A protein surface made largely of loops, with exposed methionine, proline, valine and aromatic side chains, poses a problem of fit: a binder must cover nonpolar groups without leaving the backbone amides among them short of hydrogen bonds. The target here is a Streptomyces zinc ribbon domain-containing protein, possibly just one domain of it, and the binder is a nanobody. All structures and binding outcomes below are computed predictions, not measurements.

Target sequence: MAASFVVGTDGVLRLAPRRSEHVTCAGGDMVLSAGEISFMREADRWAVSVVSNQSTGYCPDLTSWPAVAHALDDVELGRPSGFTHEVVFRRCPDCQEHNIVREDDFVCVFCGSDLPETWNMVPTVRWPRV

Starting nanobody: QVQLVESGGGVVQPGRSLRLSCAASGFLFLAVSMGWYRQAPGKQRELVASINNSGSSTNYADSVKGRFTISRDNSKNTMYLQMNSLKPEDTAVYYCATYLLDAGGGNPTIHWGQGTQVTVSS

Numbering runs sequentially along each chain, not by an antibody scheme. Every change is in the nanobody, whose binding loops are CDR1, CDR2 and CDR3. Each variant is built on the running best, initially the starting sequence, and compared with it.

Combining p.Leu28His in CDR1 with p.Asp102Tyr in CDR3 is predicted to impair binding severely. Leu28 lies against target Gly11, Leu32 and His70, while Asp102 only grazes the surface. The variant cannot be placed reliably, so neither the polar histidine nor the bulky tyrosine can be singled out.

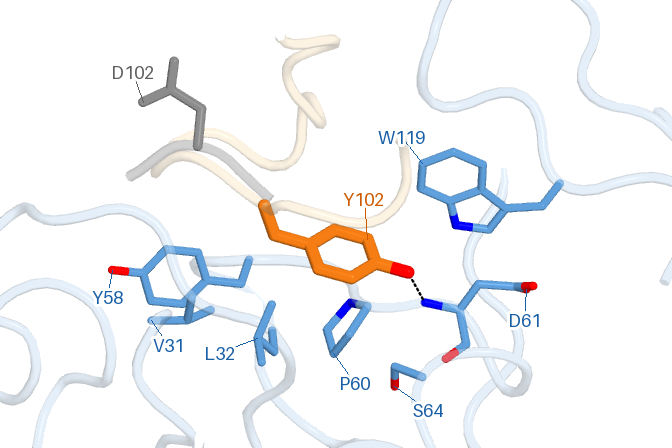
The p.Asp102Tyr change, old side chain gray and new orange, with target residues including Tyr58, Pro60 and Trp119 in blue. Here and below, any dashes link polar atoms that lie close in one sampled model; a bond that most other predictions lack is treated as absent in the text.

There is reason to expect that p.Tyr99Leu, in CDR3, makes binding weaker. Tyr99 rests on target Val122, and with leucine no dependable complex emerges. The ring may help steady this version of the interface.

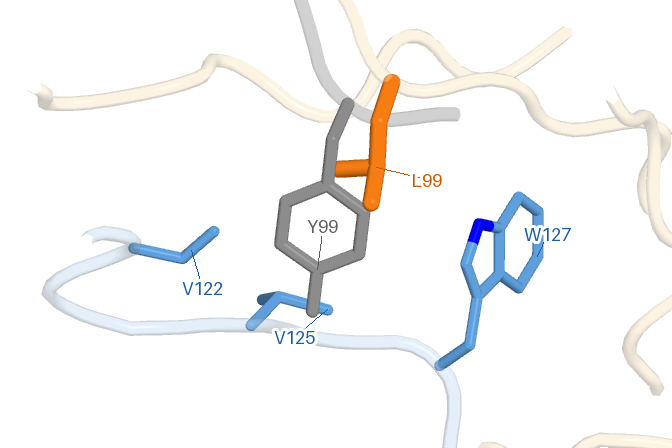
The p.Tyr99Leu change with target Val122, Val125 and Trp127.

Compared with the running best, the binder carrying p.Leu101Ala and p.Pro108Glu in CDR3 shows a predicted loss of affinity. Leu101 nestles among target Val31, Tyr58, Pro60 and Trp119, and Pro108 meets target Trp119, Met121 and Val122. The new geometry is uncertain, but both shortening a packed side chain and putting charge on a nonpolar patch could be costly.

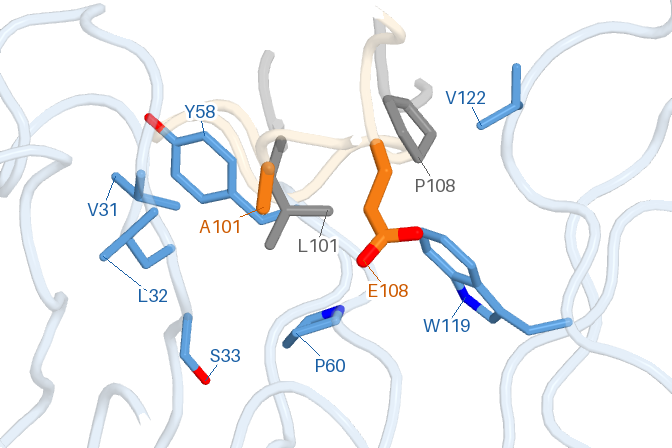
The p.Leu101Ala and p.Pro108Glu changes, overlaid on the earlier pose, with target Val31, Tyr58, Trp119 and Val122.

The CDR3 change p.Gly106Pro makes little difference to predicted binding. A backbone hydrogen bond to target Gly57 gives way to packing against target Cys59 and His98, apparently an even trade. Glycine stays.

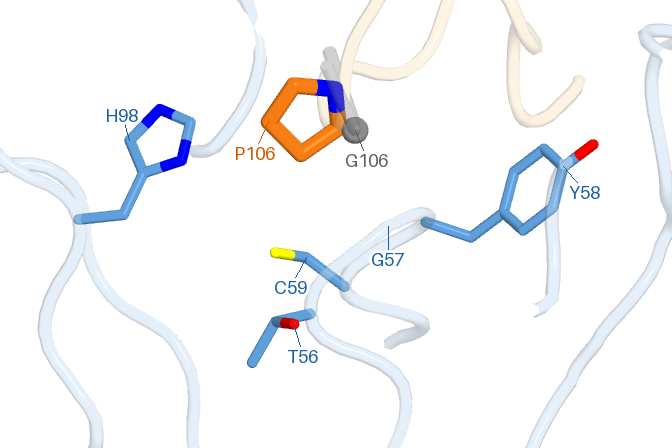
The p.Gly106Pro change with target Gly57, Cys59 and His98.

We can expect p.Pro108Ala, in CDR3, to make binding stronger. Alanine still touches target Trp119 and Val122 and gains a backbone hydrogen bond with target Met121, perhaps because it has the amide hydrogen that proline lacks. The binder's Tyr99 also reaches target Trp119. This variant becomes the running best.

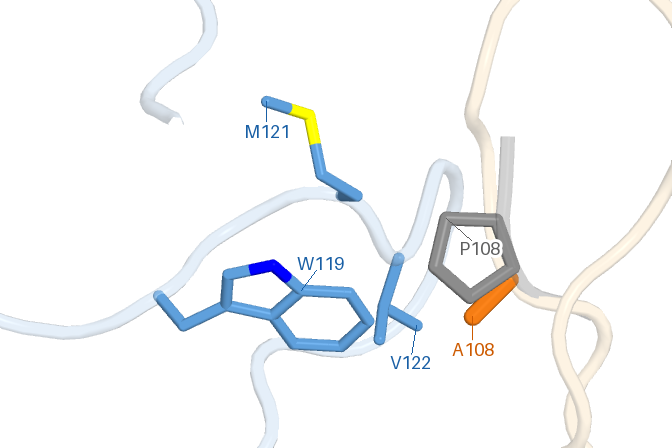
The p.Pro108Ala change with target Trp119, Met121 and Val122.

Against that design, the binder carrying p.Ser33Asp in CDR1 and p.Asn107Gly in CDR3 shows a predicted gain in affinity. The contacts do not explain it: Ser33 only brushes the target, Asp33 finds no lasting partner, and Gly107 gives up asparagine's contact with target Pro123. Both changes are carried forward.

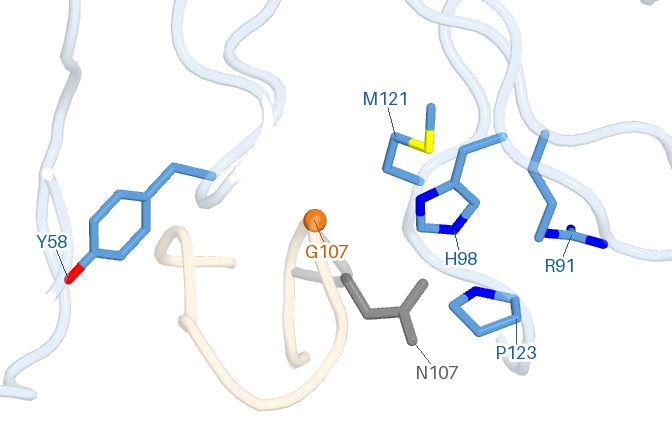
The p.Asn107Gly change with target Tyr58, Met121 and Pro123.

Together, p.Leu100Asn and p.Gly106Tyr in CDR3 are predicted to impair binding greatly. Leu100 covers target Thr9 and Met30, and Gly106 skims the surface near target Cys59. With no trustworthy pose for the variant, lost nonpolar contact and crowding by tyrosine are both possible causes.

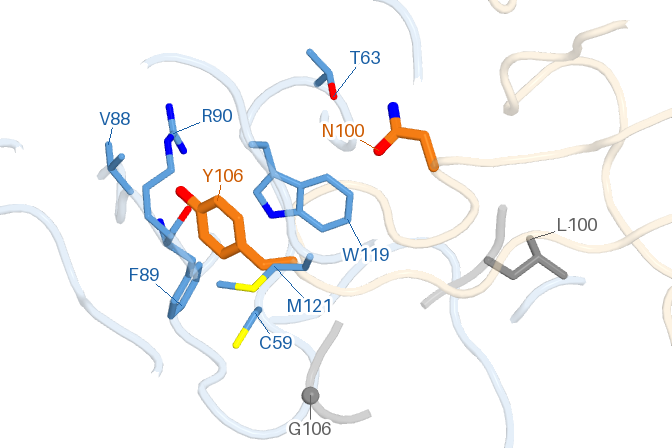
The p.Leu100Asn and p.Gly106Tyr changes, overlaid on the earlier pose, with target Cys59, Phe89, Trp119 and Met121.

There is reason to expect that p.Ala31Leu, in CDR1, makes binding much weaker. Alanine sits against Ala67 on a target helix, and leucine additionally reaches target Leu32 and His70. However, the binder's Leu28 shifts from target Gly11 and Leu32 to Asp10, and its Leu30 leaves target His70. The larger side chain seems to gain contacts by displacing its neighbors.

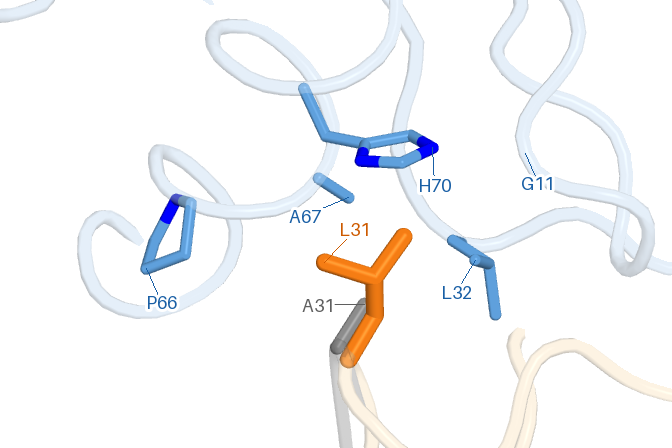
The p.Ala31Leu change with target Leu32, Ala67 and His70.

Relative to the running best, the binder carrying p.Gly35Ile in CDR1 and p.Ala97Leu in CDR3 shows essentially no change in predicted affinity. Neither position steadily engages the target, before or after. The binder's Arg45 picks up target Trp127 without evident net benefit, and the pair is not kept.

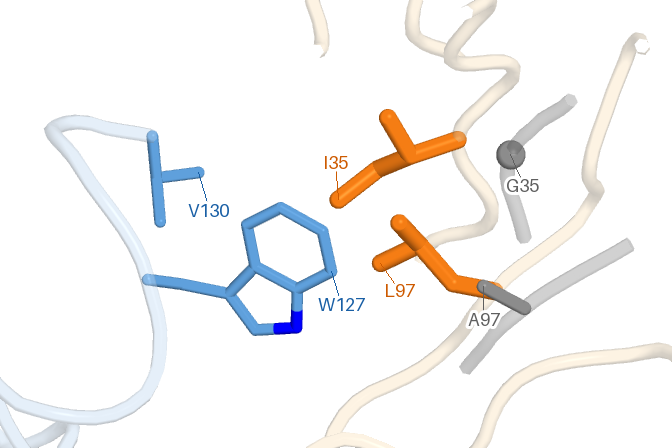
The p.Gly35Ile and p.Ala97Leu changes with target Trp127 and Val130.

Pairing p.Leu28Val in CDR1 with p.Ala108Pro in CDR3 is predicted to improve binding greatly. Val28 retains the backbone hydrogen bond to target Thr9 and contact with target Leu32, exchanging target Gly11 and His70 for Asp10. The restored proline gives up alanine's hydrogen bond but lies against target Cys59, Trp119 and Met121. Nearby, Leu101 trades target Trp119 for Leu32 and Ser33, Leu100 leaves target Thr9, and the Gly106 backbone hydrogen-bonds to target His98. The loops may settle better together, though neither change can take the credit alone. This becomes the running best.

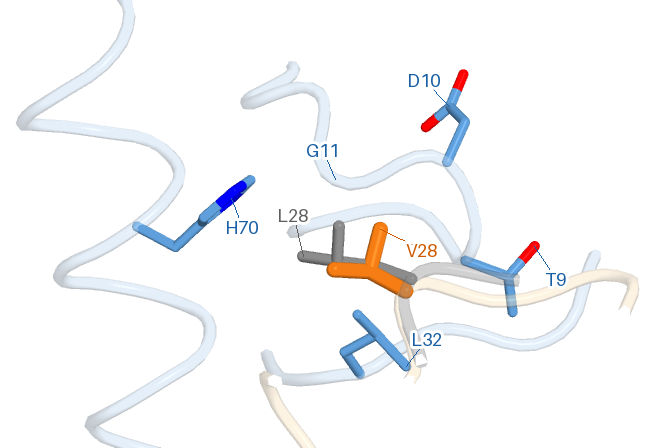
The p.Leu28Val change with target Thr9, Asp10, Leu32 and His70.

We can expect p.Gly35Ile, in CDR1 and now on its own, to make binding much weaker. Gly35 lightly touches target Trp127, and the variant has no dependable pose. Isoleucine may lack room here. Its earlier tolerance came alongside p.Ala97Leu, in a design where position 35 stood clear of the target.

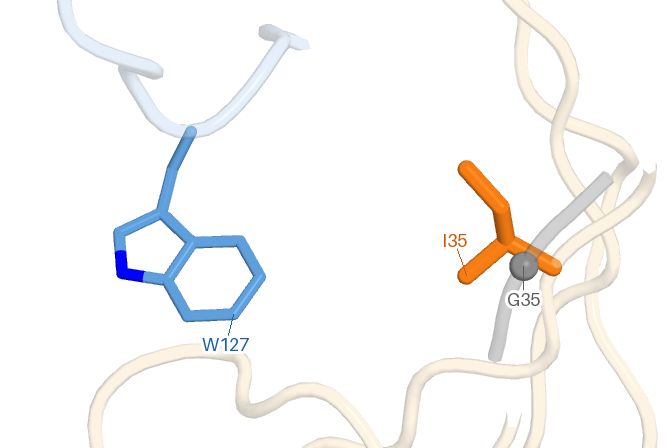
The p.Gly35Ile change with target Trp127.

Compared with the running best, the binder carrying p.Tyr99Leu in CDR3 shows about the same predicted affinity. Leucine loses a hydrogen bond to target Thr63 and contact with target Val122 but holds target Trp119 and Trp127. That packing, absent at the start, may explain why a previously harmful change is now tolerated. Tyrosine stays.

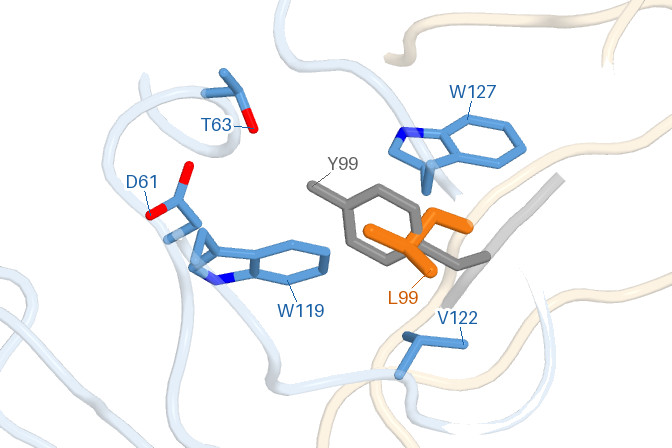
The p.Tyr99Leu change with target Thr63, Trp119, Val122 and Trp127.

Introducing p.Tyr99Lys and p.Ile110Glu into CDR3 is expected to impair binding severely. Both original residues lean on target Val122 and Trp127. No convincing complex is modeled, plausibly because this nonpolar patch cannot repay the cost of stripping water from charged groups.

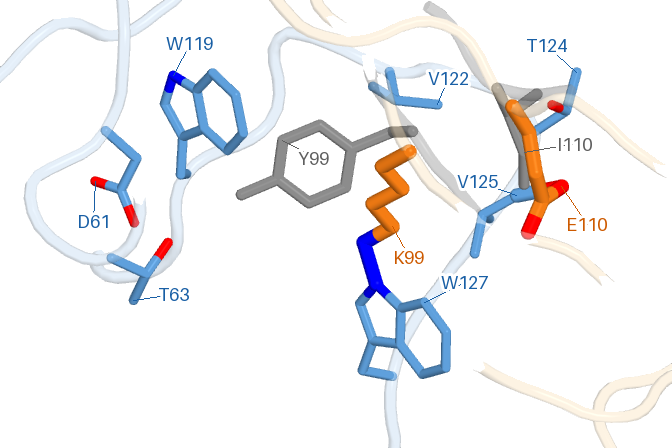
The p.Tyr99Lys and p.Ile110Glu changes with target Trp119, Val122 and Trp127.

There is reason to expect that p.Ser50Tyr in CDR2 with p.Pro108Val in CDR3 makes binding much weaker. Ser50 just reaches target Pro128 and Val130, while Pro108 fits against target Cys59, Trp119 and Met121. The variant's placement is unresolved; tyrosine might crowd the interface, or branched valine might reshape the loop.

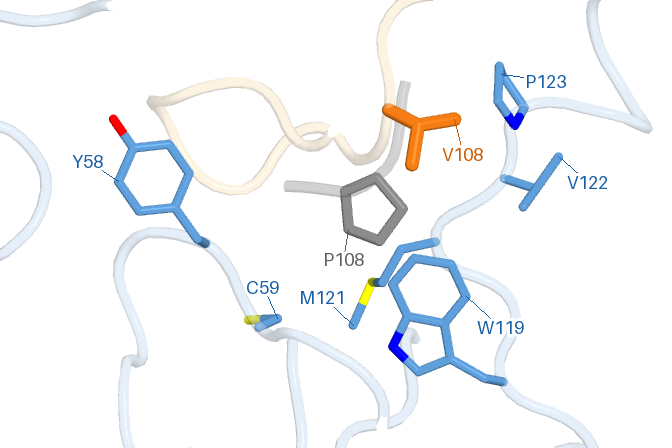
The p.Pro108Val change with target Cys59, Trp119 and Met121.

Against the running best, the binder carrying p.Ser57Asn in CDR2 and p.Leu100Trp in CDR3 shows a large predicted loss of affinity. Ser57 contacts target Val130, and Leu100 contacts target Met30. Either replacement may be too large, but there is no reliable structure to tell.

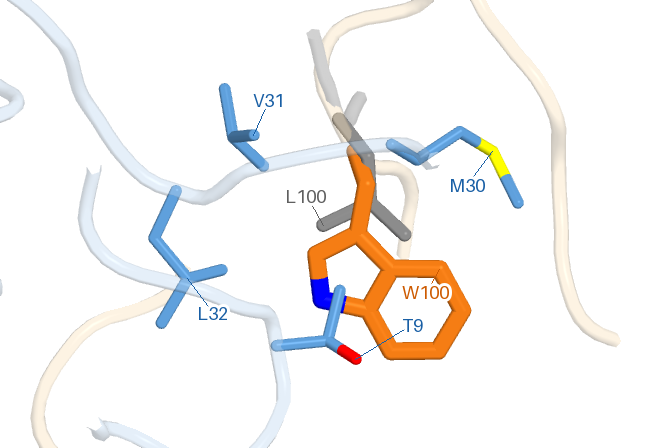
The p.Leu100Trp change with target Thr9, Met30 and Leu32.

The best design overall carries p.Leu28Val, p.Ser33Asp and p.Asn107Gly, with proline back at 108, and is predicted to bind far better than the start.

Final nanobody: QVQLVESGGGVVQPGRSLRLSCAASGFVFLAVDMGWYRQAPGKQRELVASINNSGSSTNYADSVKGRFTISRDNSKNTMYLQMNSLKPEDTAVYYCATYLLDAGGGGPTIHWGQGTQVTVSS

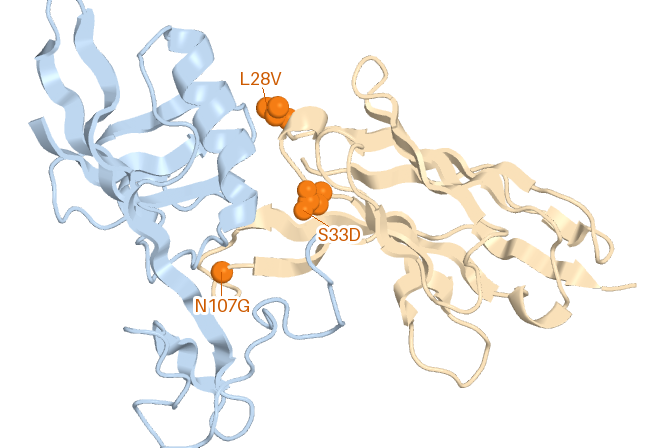
The final complex, target pale blue and binder pale orange, with side chains that differ from the start as orange spheres.

For this target, the predictions favor closely fitted nonpolar side chains, supported by backbone hydrogen bonds from binder positions 28 and 101 to target Thr9 and Val31. CDR3 carries much of the interface: Leu100 on target Met30, Leu101 beside target Tyr58 and Pro60, and Tyr99, Pro108 and Ile110 along the target's Trp119 to Trp127 stretch. Position 99 accepts leucine only in some settings, and 108 suits proline or alanine depending on the accompanying residues.

Elsewhere on the binder, the predictions favor compact residues: valine at 28 together with Pro108, alanine at 31, glycine at 35, and glycine at 107 paired with Asp33. They argue against extra bulk at 31 or, in the final interface, at 35. On the evidence of paired changes only, they also disfavor charge at 99, 108 and 110, a shortened side chain at 101, and a polar or oversized one at 100.